# A nanobody against a Virgisporangium sulfate transporter

The target was a sulfate transporter from Virgisporangium, possibly just one domain of the protein.

Target sequence: MKALQSTVDGELTIVTVAAQNQRLQALLTGDAAVSVDLSGVTEVDTAGLQVLLLAVREAERVGVPLQFHSPSAPVRAVLDLTGLTDEVCSPEMSQA

Starting nanobody: QVKLEESGGGLVQAGGSLRLSCAASERTSDNAVMAWFRQAPGAEREFVAVILLIDDSTYYADSVKGRFTISRDNAKVTVYLQMNNLKREDTAVYFCAVVKFTYEGGRVRPYGYWGQGTQVTVSS

This is the structural model for those sequences.
């Protein structure tokens, strides 16, 4: 089964989080694995980080494999500062 | 500028427990993240645990899952790390960190603040 490919582009912040969350959550309603490219994210704050983590938690809850990859510089900076790189982005195949 | 003060470190036998505290000099808003990192001599600083203040969700490094618990006191600006079943590999200086975000000119920027660290030593 091939993974559904998607992206997050633009701001991932308190200003945009409702729309960004709605789009990400909709990807998890099917039964296909989901691969999401983060290279287009221009800014991220705590609310944006929460949206990424909520997607990870929901994917686990409903059994949909989810991978975020290719974090942009703003995303990498936040993940590095918070220590959440492995929780959000897996550079290797994740373990169940 | 946020100042962070860790306490609770010390010497403990393997299998024992310690509780670390991190007090922040000012209340931290919901758009902040508080974390614990650790650094053994000669090693790079590594992530241990984090709590997102927006919803109190928590995340842990694999090496400490099931043994360590991060929490906070809603009545205080304090974050805790409960460390159970300690192992020699847990020996390190433990640092509390806060990541805050500011909006200036329509741009958001992350800023990281670190405590001075508290030593945890796990003996045989």
């Amino acid at each position: 089964m091939k993974a559904l490919q998607s992206t997050v582009d633009g701001e991932l912040t308190i200003v945009t989080v409702a729309a960004q969350n709605q789009r990400l959550q909709a990807l998890l309603t099917g039964d296909a694995a989901v691969s999401v490219d983060l290279s287009g994210v221009t800014e991220v704050d705590t609310a944006g980080l929460q949206v990424l983590l909520l997607a990870v938690r929901e994917a686990e809850r409903v059994g949909v494999p989810l991978q975020f990859h290719s974090p942009s510089a703003p995303v990498r900076a936040v993940l590095d500062l918070t220590g959440l790189t492995d929780e959000v982005c897996s550079p290797e195949m994740s373990q169940a | 500028q946020v100042k962070l003060e860790e306490s609770g470190g010390g010497l403990v036998q393997a299998g024992g427990s310690l509780r670390l505290s991190c007090a922040a000099s000012e209340r931290t808003s919901d758009n902040a993240v508080m974390a614990w990192f650790r650094q053994a001599p000669g090693a790079e600083r590594e992530f241990v645990a984090v709590i997102l203040l927006i919803d109190d969700s928590t995340y842990y490094a694999d090496s400490v899952k099931g043994r360590f618990t991060i929490s906070r006191d809603n009545a205080k600006v304090t974050v805790y790390l409960q460390m159970n079943n300690l192992k020699r590999e847990d020996t390190a200086v433990y640092f509390c960190a806060v990541v805050k975000f500011t909006y200036e000119g329509g741009r958001v920027r992350p800023y990281g603040y670190w405590g001075q660290g508290t030593q945890v030593t796990v003996s045989s």

The site combined a largely hydrophobic helical surface (Leu53, Val78, Leu81, Leu84), polar neighbors such as Thr46, Gln50 and Thr82, and a loop bearing acidic Glu43 and Asp45. Numbering is sequential along each chain and follows no antibody scheme.

All structures and binding effects described here were computed, not measured. Each candidate carried changes to the nanobody and was compared with the template, the best design up to that point.

## 1. Ile54Gln

Ile54, in CDR2, packed against the target's Thr46, Ala47 and Gln50. Its replacement by glutamine was predicted to improve binding, and the candidate became the template. Gln54 only grazed Thr46 and Gln50, and the nanobody's Leu52 lost contact with target Leu53. The contacts did not explain the gain, although an amide may suit these polar surroundings better than a hydrocarbon.

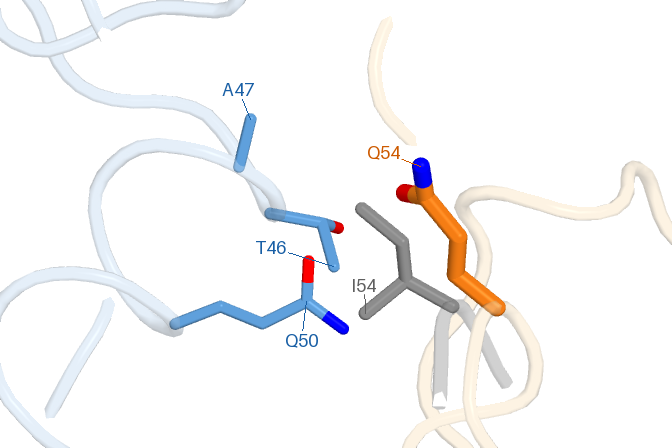
Ile54Gln beside target Thr46, Ala47 and Gln50, with the old side chain gray, the new one orange and target residues blue. Dashes in these pictures mark polar contacts in a single prediction; the description keeps to bonds found in a majority of the models.

## 2. Tyr59Leu

Tyr59 of CDR2 lay against target Leu53, Arg57, Leu84 and Glu87. Leucine here was expected to reduce affinity sharply. No reliable binding arrangement emerged, suggesting that a smaller aliphatic group could not replace a broad ring spanning both nonpolar and charged residues.

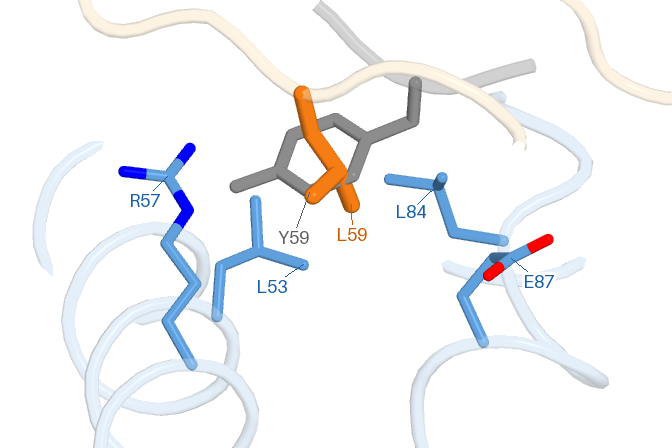
Tyr59Leu with target Leu53, Arg57, Leu84 and Glu87.

## 3. Thr28Leu + Arg107Ser + Tyr111Lys

Thr28 in CDR1 and Tyr111 in CDR3 had no lasting contact with the target, while Arg107 in CDR3 only brushed its Glu43 in this template. Together the changes were computed to be favorable, and all were carried forward. Ser107 hydrogen-bonded to Glu43, Lys111 lightly touched target Leu81, and Leu28 stayed clear. A short hydroxyl side chain may have met the carboxylate more steadily than flexible arginine, but no change was tested separately.

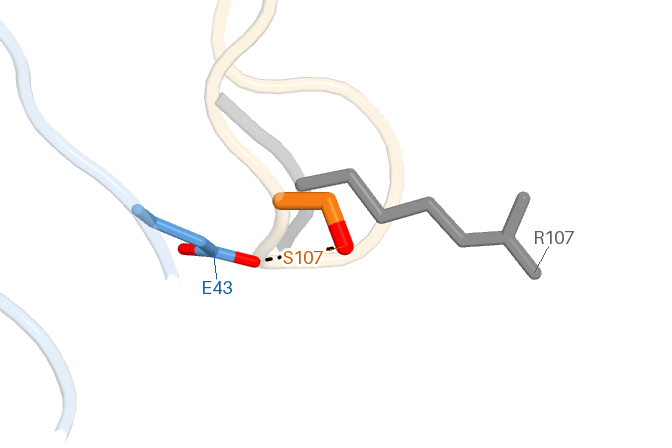
Arg107Ser beside target Glu43.

## 4. Val108Tyr

Val108 in CDR3 rested on the target's Glu43 and Asp45. Tyrosine was predicted to impair binding severely. The backbone of Tyr108 hydrogen-bonded to Glu43, and nanobody Ser107 packed against that same residue, but nanobody Tyr103 lost both its hydrogen bond and its packing with Asp45. The bulky ring probably disturbed the fit of CDR3 along the acidic loop.

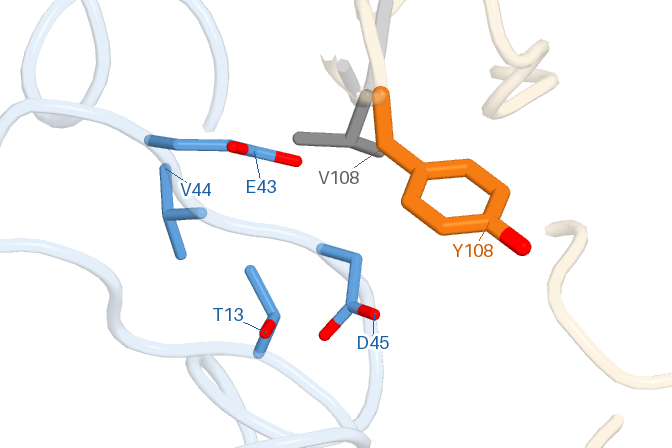
Val108Tyr with target Thr13, Glu43, Val44 and Asp45.

## 5. Val33Ile + Gly106Arg

In the template, Val33 of CDR1 contacted target Thr82, and Gly106 of CDR3 just reached target Glu43. The pair of changes was expected to enhance affinity, making this candidate the new template. Ile33 touched Thr46 as well as Thr82, and Arg106 packed against target Glu11 and formed a salt bridge with it. Nanobody Val108 gained a backbone hydrogen bond to Glu43, while Gln54 eased away from target Gln50. Fuller packing and the new charge pair were both plausible contributors, though their shares could not be separated.

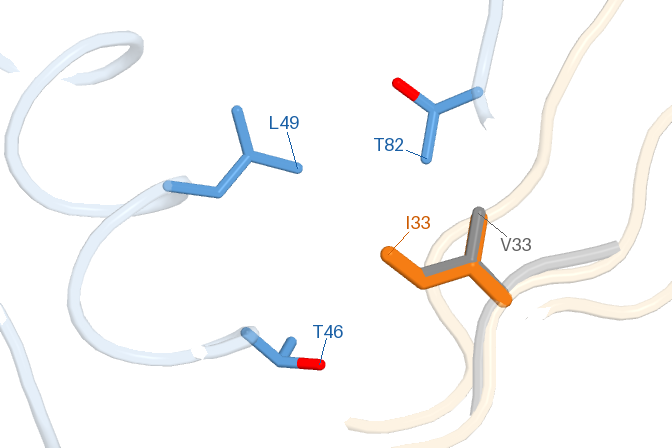
Val33Ile among target Thr46, Leu49 and Thr82.

## 6. Gly112Val

Gly112 in CDR3 made only glancing contact with target Leu81. Valine was computed to be strongly unfavorable. It did pack against Leu81, so the contacts alone did not account for the loss. The loop may have needed the backbone freedom of glycine, or lacked room for a side chain.

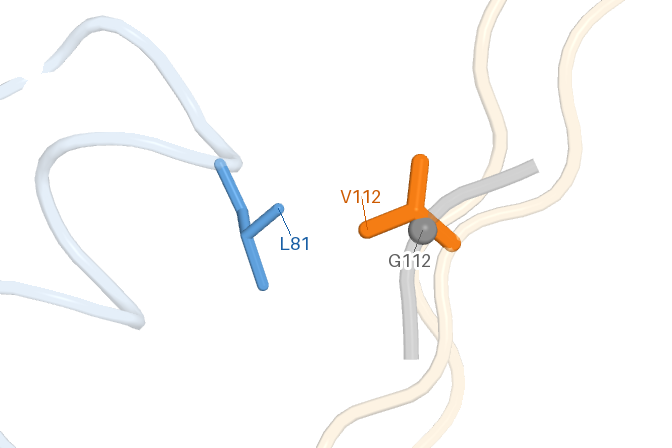
Gly112Val next to target Leu81.

## 7. Tyr59Phe + Val99Ser + Arg106Pro

Tyr59 covered target Leu53, Leu84 and Glu87, Val99 of CDR3 touched target Leu81, and Arg106 paired with target Glu11. A large reduction in affinity was expected for this combination. The nanobody could not be placed on the target with confidence. A hydroxyl, a hydrophobic contact and a positive charge had been removed at once, and proline may also have constrained CDR3.

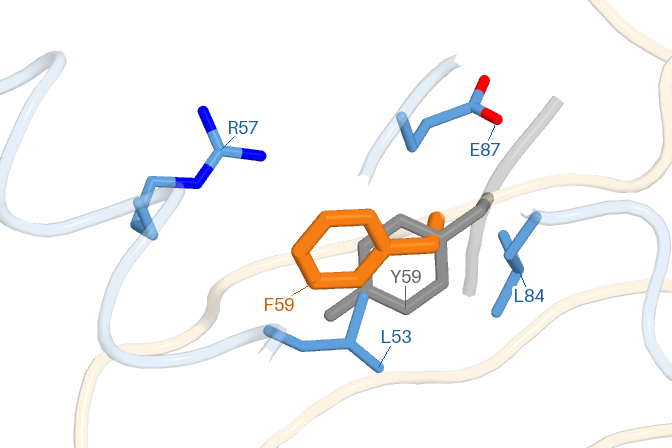
Tyr59Phe with target Leu53, Arg57, Leu84 and Glu87.

## 8. Leu52Ile + Asp55Gly + Glu104Asp

In CDR2, Leu52 packed against target Gln50 and Asp55 hydrogen-bonded to it. Glu104 in CDR3 had no stable contact. The changes were predicted to impair binding greatly. Ile52 kept its packing and nanobody Gln54 gained a backbone hydrogen bond to Gln50, but Gly55 and Asp104 did not engage the target. In CDR3, Tyr103 left target Asp45 and Arg106 stopped packing on target Glu11. The damage thus appeared to involve both loops and could not be traced to one change.

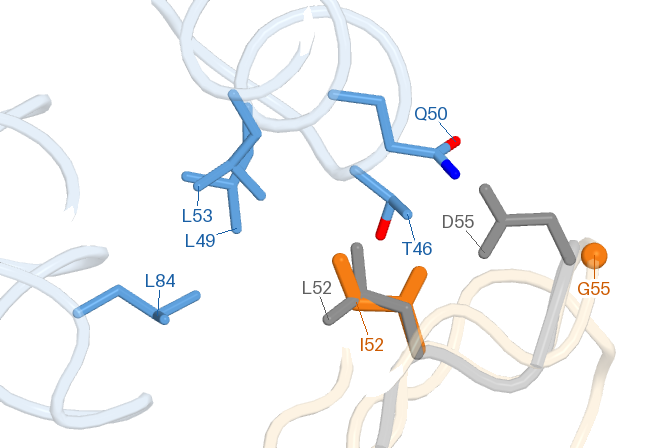
Leu52Ile and Asp55Gly near target Thr46, Leu49, Gln50, Leu53 and Leu84.

## 9. Gln54Pro + Val99Ile + Val108Phe

Gln54 skimmed target Thr46 and Gln50, and Val99 contacted target Leu81. Val108 packed on target Val44 and Asp45, with its backbone bonded to Glu43. This candidate was computed to be highly unfavorable, and its position on the target was uncertain. An aromatic ring at 108 may again have been too large, although proline in CDR2 or extra bulk at 99 could also have been responsible.

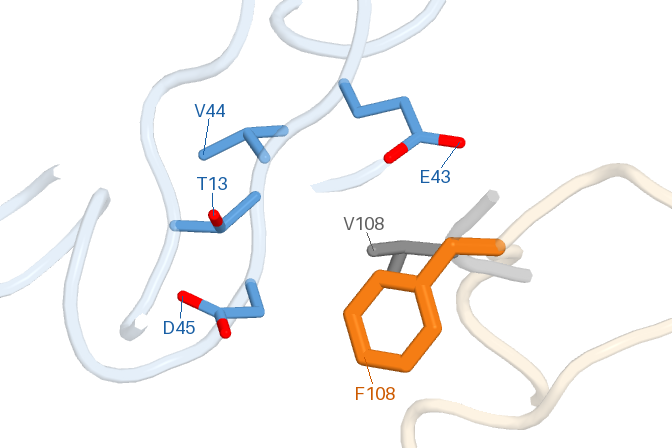
Val108Phe with target Thr13, Glu43, Val44 and Asp45.

## 10. Tyr103Phe

Tyr103 in CDR3 both packed against target Asp45 and hydrogen-bonded to it. Removing its hydroxyl was expected to reduce affinity substantially. Phe103 held no steady contact, and nanobody Arg106 lost its packing and salt bridge with target Glu11, although Gln54 regained packing on target Gln50. The hydroxyl probably anchored this stretch of CDR3 and thereby helped position the arginine.

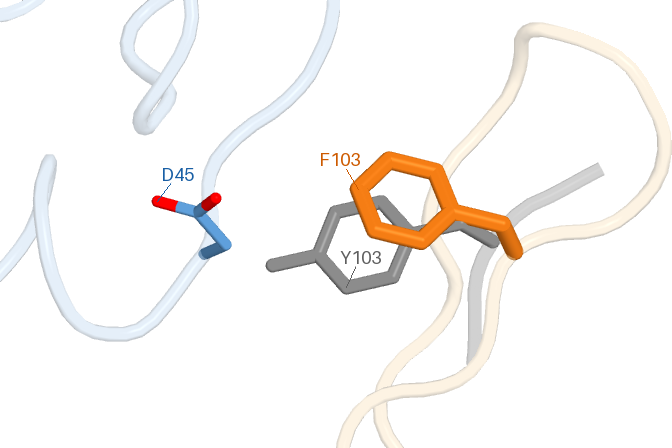
Tyr103Phe beside target Asp45.

## 11. Tyr59Asn + Tyr103Ile

Tyr59 sat on target Leu53, Leu84 and Glu87, and Tyr103 held target Asp45. Replacing both was predicted to impair binding heavily. No dependable complex was obtained. Asparagine presumably offered too little surface for the leucines, and isoleucine had no side-chain donor for the aspartate.

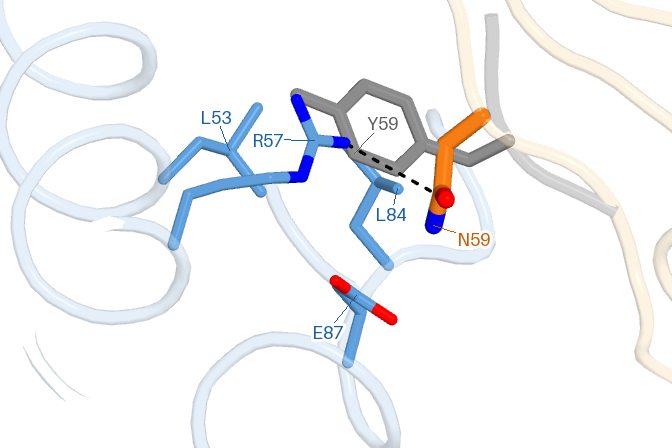
Tyr59Asn with target Leu53, Arg57, Leu84 and Glu87.

## 12. Tyr59Trp + Tyr103Thr + Pro110Leu

These changes involved the same tyrosines, facing the target's Leu53 patch and Asp45, together with Pro110 of CDR3, which packed on target Val78 and Leu81. The result was computed to be very unfavorable, with no well-defined binding mode. Tryptophan may have been too large, threonine too short to reach Asp45, or leucine unable to preserve the loop shape set by proline.

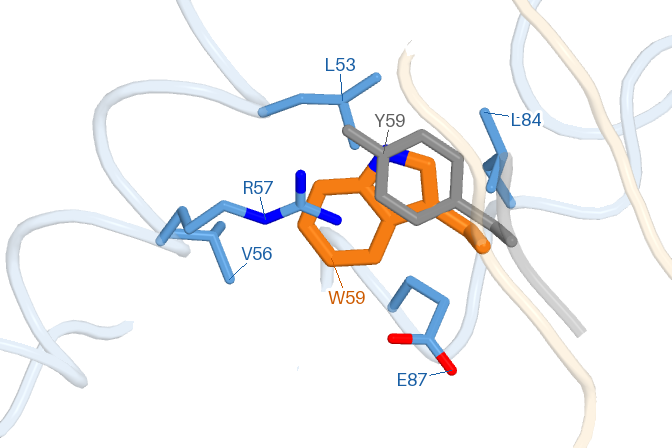
Tyr59Trp with target Leu53, Val56, Arg57, Leu84 and Glu87.

## 13. Ser57Gly + Tyr59Phe + Gly112Lys

Ser57 of CDR2 had no regular target contact, Tyr59 lay on target Leu53, Leu84 and Glu87, and Gly112 grazed target Leu81. Affinity was expected to be greatly reduced. Yet Phe59 kept the tyrosine's partners, Lys112 packed on Leu81 and hydrogen-bonded to its backbone, and framework Phe47 reached target Thr82. Gly57 remained uninvolved. The contacts left the loss unexplained, though it agreed with the earlier cost of replacing Gly112.

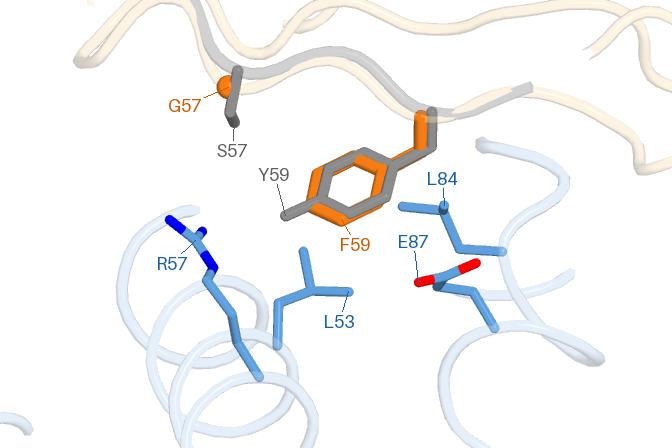
Tyr59Phe and Ser57Gly near target Leu53, Arg57, Leu84 and Glu87.

## 14. Asp55Lys

Asp55 formed a hydrogen bond with target Gln50. Reversing its charge was predicted to impair binding. Lys55 found no lasting partner, and a new backbone hydrogen bond from nanobody Thr58 to target Arg57 did not compensate. The short carboxylate seemed better placed to meet the glutamine than a long, mobile amine.

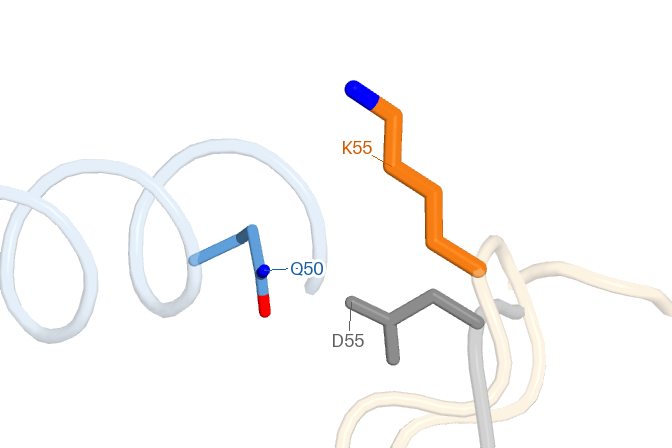
Asp55Lys beside target Gln50.

## 15. Arg106Lys + Gly112Tyr

Arg106 formed the salt bridge with target Glu11, and Gly112 lay at the fringe of target Leu81. Changing both was computed to be markedly unfavorable. Lys106 only brushed Glu11 and Glu43, while Tyr112 packed on Leu81. The nanobody's Phe37 moved from target Gly83 to Leu81, its Phe47 and Val50 reached Thr82, and its Val108 and Pro110 lost packing on Asp45 and Val78, respectively. Bulk at 112 may have shifted the interface, and lysine did not reproduce the arginine's pairing in this setting.

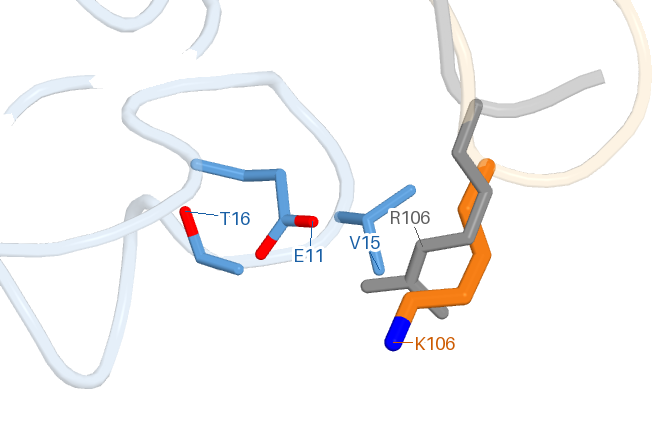
Arg106Lys with target Glu11, Val15 and Thr16.

## 16. Tyr59Phe + Gly112Ile

Tyr59 contacted target Leu53, Leu84 and Glu87, while Gly112 scarcely met target Leu81. The pair was predicted to impair binding considerably. Phe59 retained those partners and added target Arg57, and Ile112 packed on Leu81. Nanobody Phe47, Gln54 and Val108 gained packing on Thr82, Gln50 and Glu43, respectively, but Phe37 left Gly83. Replacing Gly112 was again a likely cause, although the missing hydroxyl at 59 may have contributed.

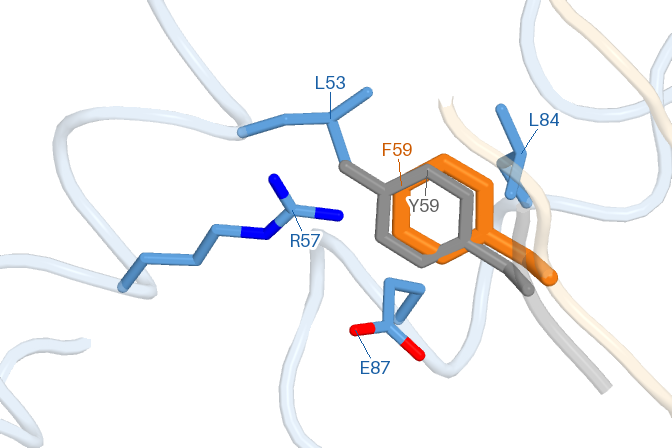
Tyr59Phe against target Leu53, Arg57, Leu84 and Glu87.

## The resulting design

Candidate 5 was the best overall, carrying Thr28Leu + Val33Ile + Ile54Gln + Gly106Arg + Arg107Ser + Tyr111Lys. It was expected to have much higher affinity than the starting nanobody, and its interface was modelled with confidence.

Final sequence: QVKLEESGGGLVQAGGSLRLSCAASERLSDNAIMAWFRQAPGAEREFVAVILLQDDSTYYADSVKGRFTISRDNAKVTVYLQMNNLKREDTAVYFCAVVKFTYEGRSVRPKGYWGQGTQVTVSS

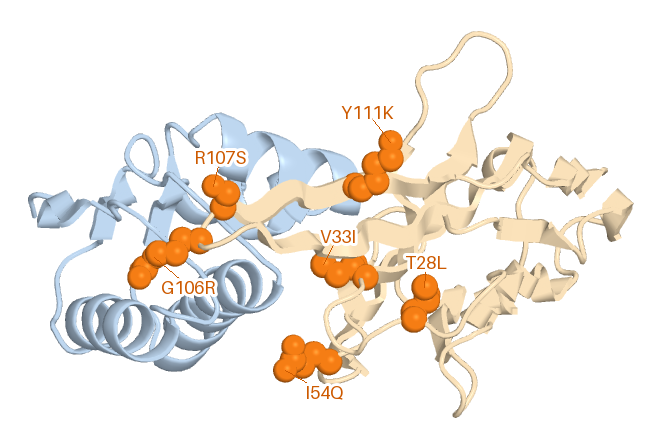
The final complex, with the target pale blue, the nanobody pale orange and side chains that differ from the start as orange spheres.

## What the predictions favored

Along the target's acidic loops, the predictions favored a hydroxyl-bearing Tyr103 at Asp45, a compact Val108 beside Val44 and Asp45, and Arg106 reaching Glu11, though the arginine was never introduced alone. On the helices, they favored Tyr59 over Leu53, Leu84 and Glu87, Asp55 bonded to Gln50, and polar glutamine over isoleucine at nanobody position 54.

Nonpolar nanobody residues supplied most of the remaining interface: Ile33 and Phe101 around Thr46, Val99 and Pro110 on Leu81, Val50 on Leu84, Leu52 on Gln50, and framework Phe37 and Phe47 on Gly83. Their individual contributions were not isolated.

The predictions argued against removing the Tyr103 hydroxyl or the Tyr59 ring, placing an aromatic residue at 108, reversing the charge at 55, or giving Gly112 a side chain. Every replacement of that glycine added packing on Leu81 yet accompanied a large predicted loss, so preserving the fit of CDR3 appeared to matter more than adding contact.